# Reshaping a minibinder against a CopC domain-containing protein

A leucine in a loop of the target is the landmark of this site, with a run of alanines and a few polar side chains around it. The target is a CopC domain-containing protein from Limnohabitans, and the binder is a helical miniprotein of 66 residues. All structures and changes in binding described here come from computation, not experiment.

Target sequence: MMRWVSWLPTPVLALGLCAPAIHVQAFELVSVQEMQASLAAAEPLSAKTAAVPGAPQIEIVYPKLDAPVASPTAIQLMFVPAASSVVRPETFKVLYGRLRIDITQRLINVAKVTAEGINVKEASLPKGTHRLLISIEDLQGRQGIKSLDFEIK

Starting binder: DRYERARRLFGDGFLSAIPPELLRDEEYYDAFFENFLARTRDLEFESEEEAREAFDAVREEYKALQ

Predicted complex (target, then binder):
């Protein structure tokens, strides 16, 4: 009666662990490969940086841009619409580098975008020069755009 | 001739420096195409279709080299 399936030592091992799944906590905003590719790219032809009167303003609370930034860094943005306007959070978009790689979903995966802004606690970026192009629209479809250039030390 | 110039400007001038995993990942297709247009603006492709055909061909060539 004592039977022994006790010779199944391995159930434990099978966990392949798993996969730590690696949902790494210090989430990587861009890879070194993406930074290098973006630095090699030509400047875009697009005129997406045109300002629209009455569009929402985008203020960068973090990172502070007066000196090179340590990685990981917070990314904290505030949206400031015109007095009679309202931001549409679902229009939030972030493009990285001269390639304009759309990294919006990476940010939304780790932080909620609201009418007030977004607060990403820790974003990892490789050492070097980075550019973000950030946009948001109001209910009238006016697009506010902010370019953010910074260096990671 | 236009294709060969595009291959030199975009393939040799850019894709040769691109890590293979980015080149193969369709997530970057649009970004690479926009950069192709920027690099080849002086070649004056007759249509977006012609430009895209050249881009696709150069891109596939460089994917195969990796």
């Amino acid at each position: 009666m004592m039977r022994w399936v006790s010779w199944l030592p391995t159930p434990v091992l099978a966990l392949g662990l798993c996969a730590p799944a690696i949902h790494v906590q210090a989430f990587e905003l861009v890879s070194v490969q993406e930074m290098q590719a973006s630095l090699a790219a030509a400047e875009p032809l697009s005129a997406k940086t045109a300002a629209v009167p009455g569009a929402p303003q985008i203020e960068i609370v973090y990172p502070k841009l007066d000196a090179p930034v340590a990685s990981p860094t917070a990314i904290q943005l505030m949206f400031v619409p015109a007095a009679s306007s309202v931001v549409r959070p679902e229009t939030f978009k972030v493009l990285y580098g001269r390639l304009r790689i759309d990294i919006t979903q990476r940010l939304i995966n780790v932080a909620k975008v609201t009418a007030e802004g977004i607060n990403v606690k820790e974003a990892s970026l490789p050492k070097g020069t980075h550019r973000l192009l950030i946009s948001i629209e109001d209910l009238q479809g006016r697009q506010g755009i902010k370019s953010l250039d910074f260096e990671i030390k | 001739d236009r294709y060969e110039r595009a291959r030199r400007l975009f393939g040799d001038g850019f894709l040769s420096a691109i890590p293979p995993e980015l080149l193969r990942d369709e997530e970057y297709y649009d970004a690479f195409f926009e950069n192709f247009l920027a690099r080849t603006r002086d070649l004056e492709f007759e249509s977006e279709e012609e430009a895209r055909e050249a881009f696709d061909a150069v891109r596939e060539e460089y994917k195969a080299l990796q």

At the outset, binder F14, A31, F32 and N35 gather around that leucine, target L99. Binder helix 3 also reaches target E34, L45, I101 and R106, while the loop after helix 1 lies against target Q33 and A37. Each round applies swaps to the parent, the best design so far. Swaps always refer to the binder.

## Round 1: A17K + I18V + A38I

Binder A17 has no steady contact, I18 touches target A37, and A38 touches target L45. The modelled interaction gets stronger, and this variant becomes the parent. K17 now reaches target A40, V18 keeps A37, and I38 covers both P44 and L45. A larger hydrophobic side chain plausibly suits that proline and leucine, though the swaps share the credit.

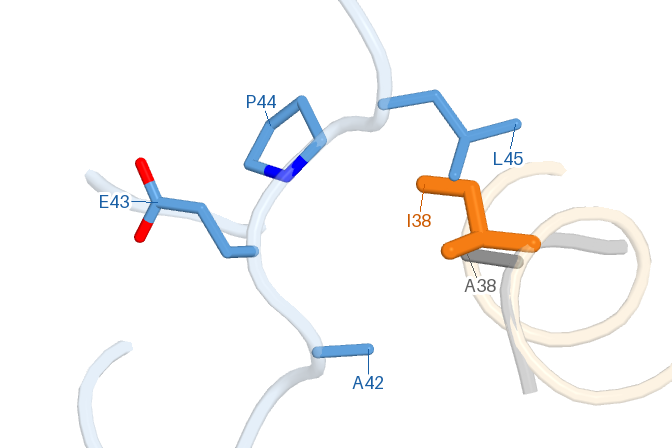
A38I beside target A42, E43, P44 and L45, with the old side chain gray, the new one orange and target residues blue. Throughout, dashed lines are the polar contacts of just the one model drawn; the discussion ignores those that don't recur across predictions.

## Round 2: N35I + R41E + V58L

Binder N35 touches target A41, A42 and L99 and hydrogen-bonds to the A42 backbone. R41 lies against target L45, and V58 has no steady contact. The predicted loss is large, and the model cannot place the variant reliably. Isoleucine cannot make asparagine's side-chain hydrogen bond, which is one possible cause.

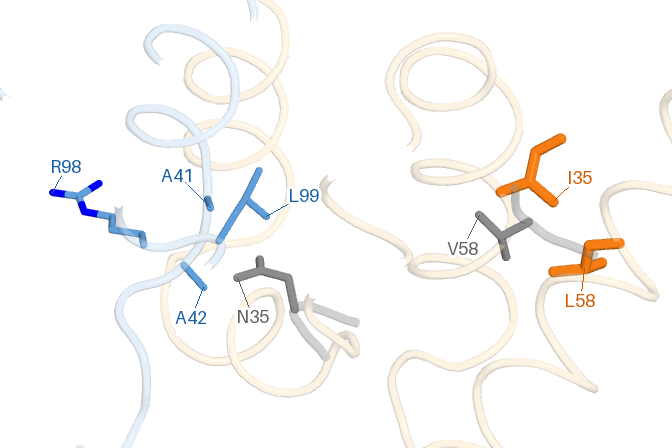
N35I and V58L, laid onto the parent's pose, with target A41, A42 and L99.

## Round 3: V18I + N35H

Binder V18 contacts target A37, and N35 holds the A42 backbone. By the model, this variant is far less likely to bind, and its position is uncertain. Since V18I merely restores the starting residue, suspicion falls on histidine, whose ring may not fit where the small amide does.

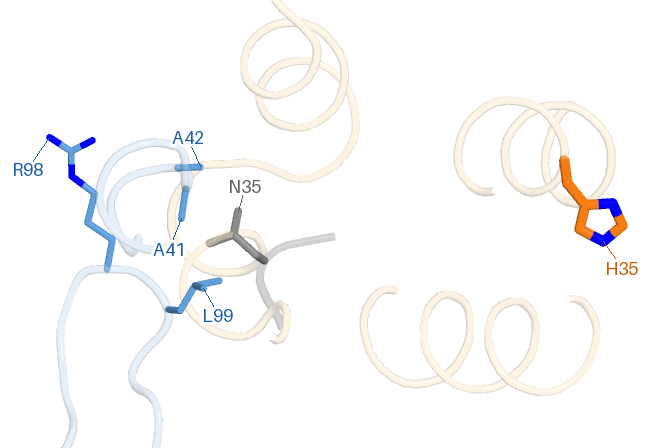
N35H, laid onto the parent's pose, near target A41, A42 and L99.

## Round 4: K17F + R41I

The binder's K17 rests against target A40, and its R41 against L45. The modelled interaction gets much weaker, with no trustworthy arrangement. Both swaps trade a flexible, charged side chain for a hydrophobic one, but no contacts are available to show which matters.

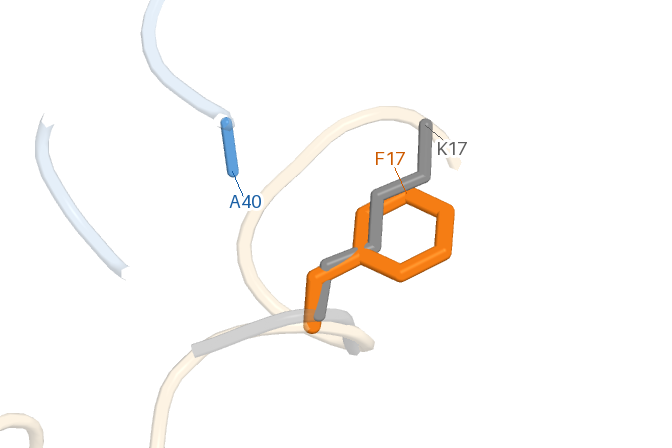
K17F, laid onto the parent's pose, beside target A40.

## Round 5: E27R + I38Q

Binder E27 forms a salt bridge with target R106, although it also sits near the like-charged E34. I38 covers target P44 and L45. The result is a predicted loss. R27 now puts positive charge beside R106, and Q38 keeps its neighbours while binder N35 loses its hold on A42. Both the charge reversal and the lost hydrogen bond probably cost something.

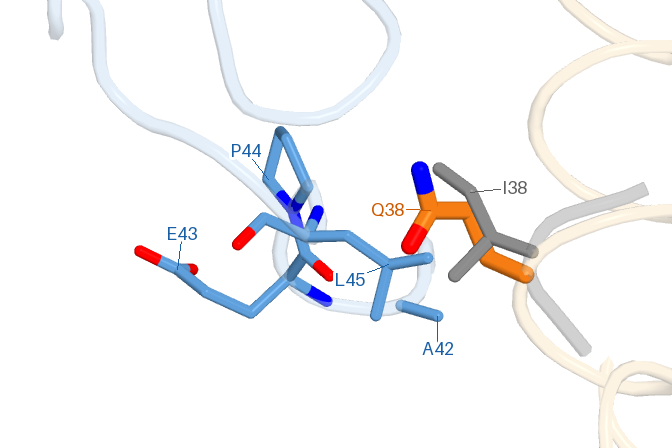
I38Q beside target A42, P44 and L45.

## Round 6: N35V + I38E

Binder N35 bonds to the target's A42 backbone, and I38 meets P44 and L45. Predicted binding falls sharply. V35 only grazes A41 and L99, and binder R39 loses its side-on contact with A42. E38 touches P44 and gains a hydrogen bond to the L45 backbone, which apparently cannot compensate for the one lost at position 35.

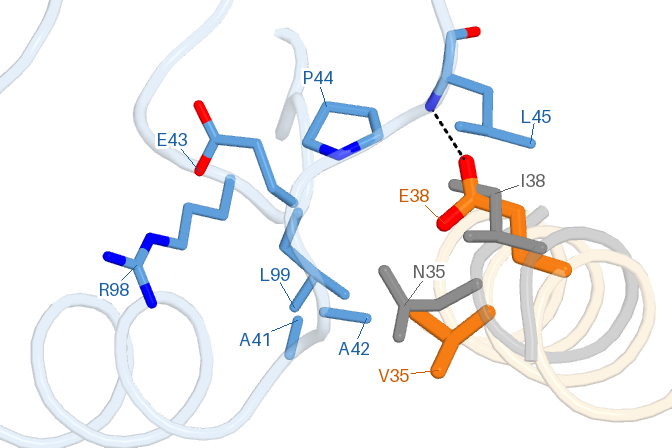
I38E and N35V with target A41, A42, P44, L45 and L99.

## Round 7: V18A + E21D

Binder V18 touches target A37, while E21 touches and hydrogen-bonds to target Q33. The modelled interaction gets weaker. Neither replacement keeps a steady contact, although binder P19 picks up A37. The shorter side chains probably fall short of the target helix.

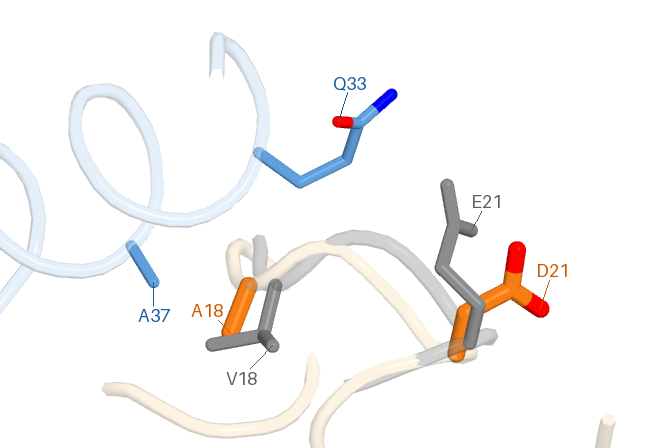
E21D and V18A opposite target Q33 and A37.

## Round 8: P19G + I38P

Binder P19 lies against target Q33 and Q36, and I38 against P44 and L45. A large predicted loss follows, without a dependable model of the complex. Proline inside helix 3 would disrupt its backbone hydrogen bonds, and glycine may loosen the loop.

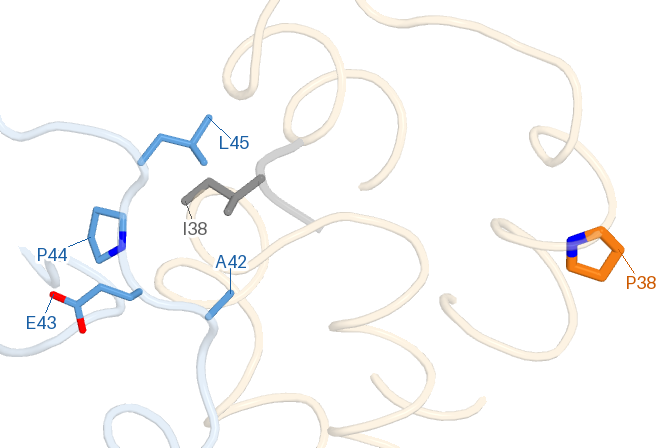
I38P, laid onto the parent's pose, near target P44 and L45.

## Round 9: F14W + F32N

Binder F14 meets target A40, A41 and L99, and F32 also leans on L99. The variant is much less likely to bind, by the model, which finds no convincing placement. Tryptophan may crowd the alanines, while asparagine takes hydrophobic cover away from the leucine.

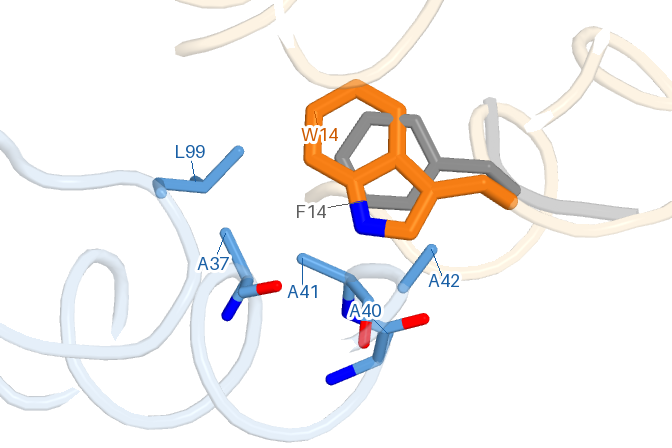
F14W, laid onto the parent's pose, with target A40, A41 and L99.

## Round 10: E21D + A31L + N35F

Binder E21 bonds to target Q33, while A31 and N35 both touch L99, with N35 also holding the A42 backbone. The modelled interaction weakens greatly, and the binder's placement is unresolved. Bulkier side chains one helical turn apart may overfill the space around L99, and phenylalanine cannot supply the hydrogen bond.

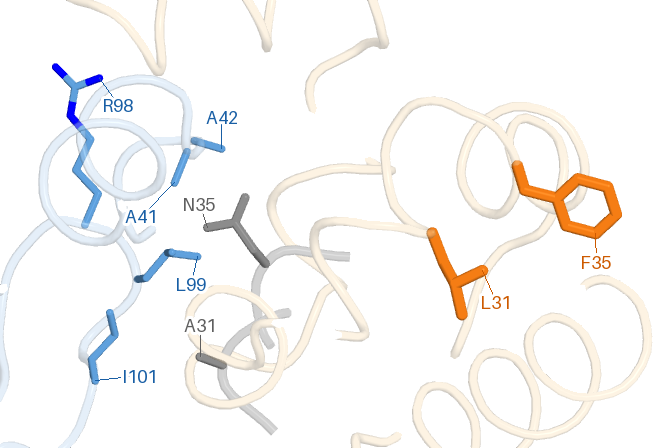
N35F and A31L, laid onto the parent's pose, near target A42, L99 and I101.

## Round 11: K17E + P19L

The binder's K17 contacts target A40, and its P19 contacts Q33 and Q36. The predicted loss is again large, with no reliable complex to inspect. Reversing a charge and reshaping the loop could each contribute, and the earlier contacts do not decide between them.

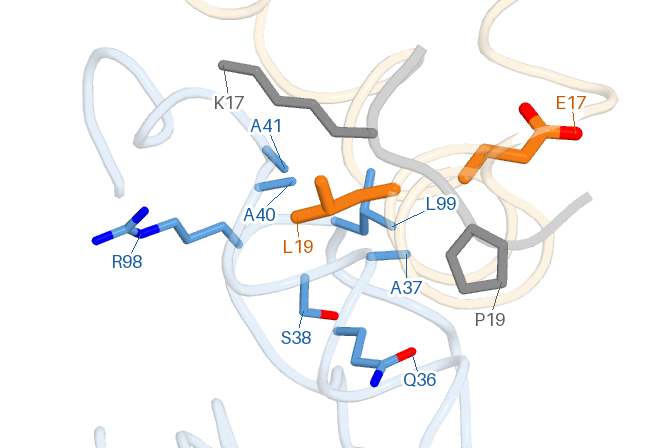
P19L and K17E, laid onto the parent's pose, near target Q36, A37 and A40.

## Round 12: D1S + R39V

Binder D1 has no steady contact, while R39 hydrogen-bonds to the target's A40 backbone and touches A42. The outcome is a predicted gain, and the variant becomes the parent. S1 makes no steady contact either, and V39 only brushes A42. Binder N35 stops nestling against A42, and I38 loses L45. These contacts do not explain the gain, but the arginine's hydrogen bond is evidently dispensable.

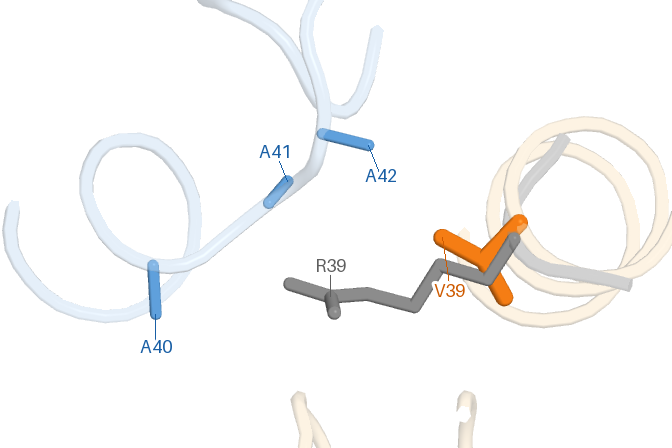
R39V beside target A40, A41 and A42.

## Round 13: P19L + R41E

Binder P19 touches target Q33 and Q36, and R41 touches L45. By the model, the variant is less likely to bind. L19 retains only Q33, and E41 hardly reaches L45, perhaps because glutamate is shorter than arginine. The loss is milder than in rounds 2 and 11, hinting that N35I and K17E contribute there, although the parent differs.

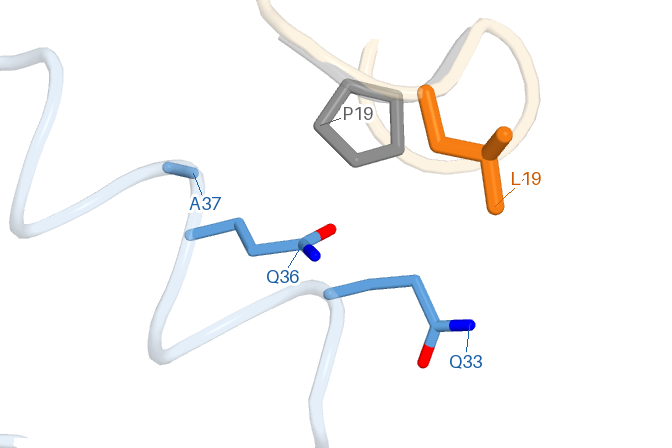
P19L near target Q33, Q36 and A37.

## Round 14: F14Y + R41V

Binder F14 sits against target A40, A41 and L99, and R41 against L45. The modelled interaction gets far weaker, and no placement is convincing. Tyrosine may push a hydroxyl into a nonpolar patch, while valine may be too short to reach L45.

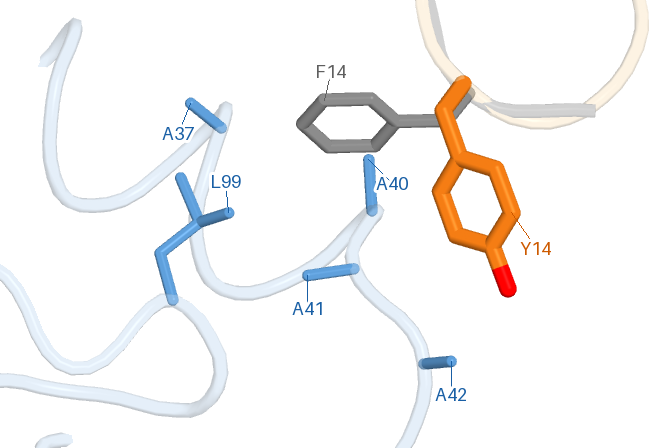
F14Y, laid onto the parent's pose, with target A40, A41 and L99.

## Round 15: A31L + F32A

Binder A31 and F32 both contact target L99. Moving the bulk from one position to the other brings a large predicted loss and leaves the complex ill-defined. The leucine seems to need a small neighbour at 31 and a large one at 32.

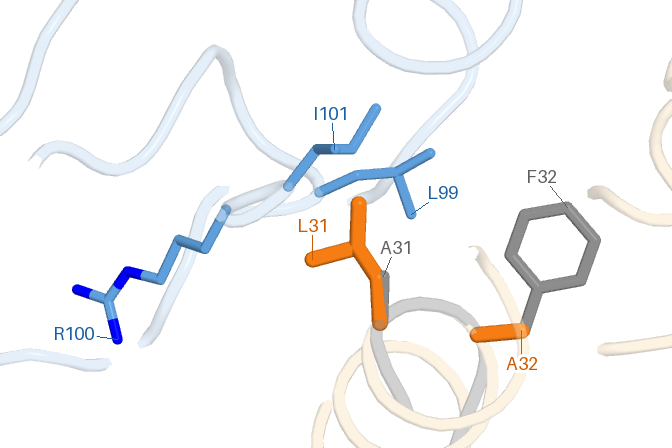
A31L and F32A, laid onto the parent's pose, near target L99, R100 and I101.

## Round 16: K17Y + F32M

Binder K17 touches target A40, and F32 touches L99. The model makes this variant far less likely to bind. Y17 keeps A40, but M32 has no steady contact. Binder I38 gains A42 and L45, while V18 loses A37, L22 loses Q33, and E27 moves away from E34. Without the ring against L99, the binder may shift on the site.

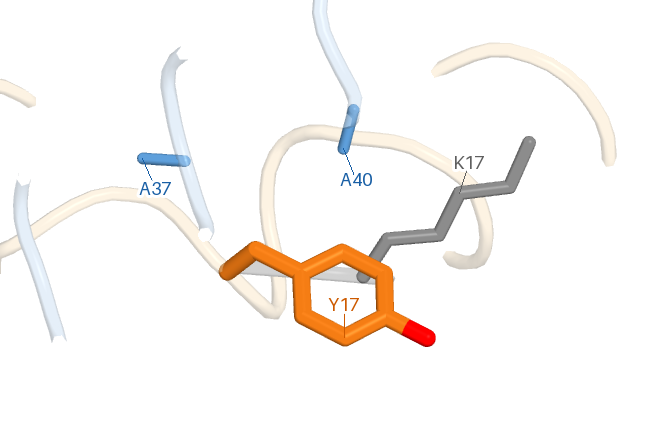
K17Y beside target A37 and A40.

## Round 17: P19T + E21K

Binder P19 contacts target Q33 and Q36, whereas E21 now only skims Q33. Predicted binding is essentially unchanged, and the parent stays. T19 keeps Q33, and K21 has no steady contact. This edge of the interface appears fairly tolerant.

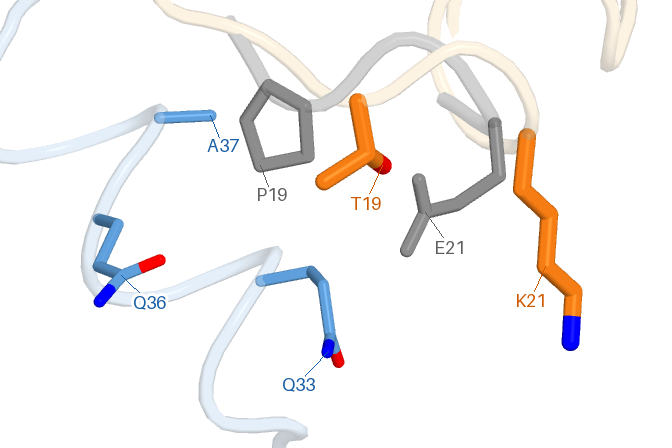
P19T and E21K near target Q33, Q36 and A37.

## Round 18: P19A + A54V

Binder P19 meets target Q33 and Q36, and A54, in helix 4, has no steady contact. The modelled interaction gets stronger, making this the new parent. A19 keeps Q33, and V54 still makes no steady contact. Binder I38 gains A42 and L45 as V18 loses A37. A small repositioning may help, though neither swap is tested alone.

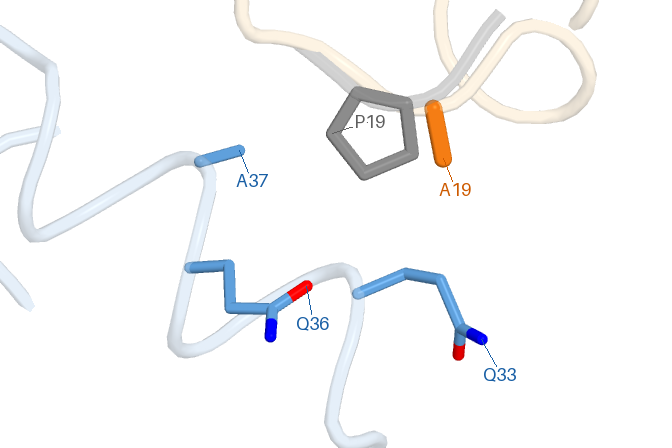
P19A near target Q33, Q36 and A37.

## Round 19: A19Q + Y28V

Binder A19 touches target Q33, while Y28 lies against E34 and I101 and hydrogen-bonds to E34. The predicted loss is large. Q19 keeps Q33, but V28 retains only I101. Binder F14 and V18 gain A37, I38 loses A42, and D25 comes close to the like-charged E34. Losing tyrosine's reach and hydroxyl is the likeliest cause.

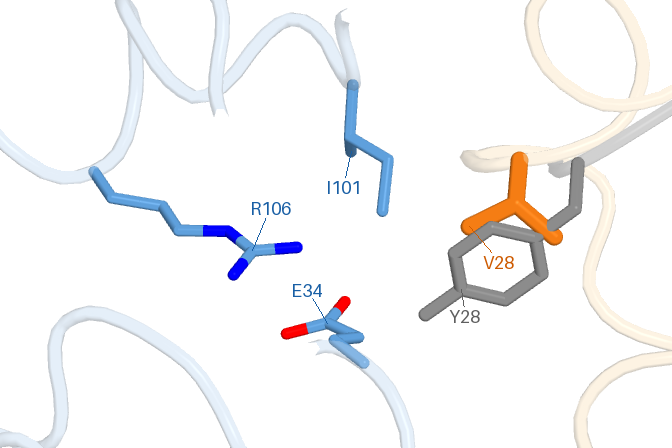
Y28V with target E34, I101 and R106.

## What the target asks of a binder

The best design comes from round 18 and carries D1S + A17K + I18V + P19A + A38I + R39V + A54V. Its interface is confidently modelled, and it is predicted to be far more likely to bind than the starting design.

Final binder: SRYERARRLFGDGFLSKVAPELLRDEEYYDAFFENFLIVTRDLEFESEEEAREVFDAVREEYKALQ

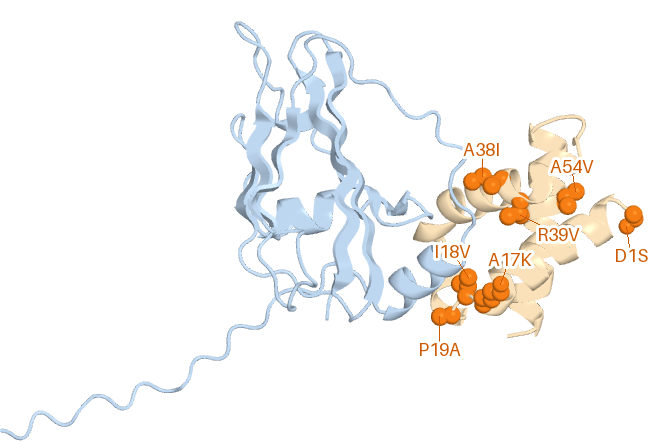
The final complex, with the target pale blue, the binder pale orange and side chains that differ from the start as orange spheres.

Because swaps always come in groups, each preference is an inference. The predictions favor phenylalanine at binder positions 14 and 32 and a small alanine at 31, together enclosing target L99. They favor asparagine at 35, bonded to the target's A42 backbone: every variant replacing it suffers a large predicted loss. Binder Y28 suits target E34 and I101, and an acid at 27 complements target R106.

Toward the edges, the model prefers hydrophobic isoleucine at binder position 38 over target P44 and L45, and the long side chains of K17 and R41 against target A40 and L45. Binder position 19 accepts alanine or threonine, and 39 needs no arginine. The changes to avoid are extra bulk or polarity around target L99, loss of the hydrogen bonds from binder Y28 and N35, positive charge facing target R106, and proline within helix 3.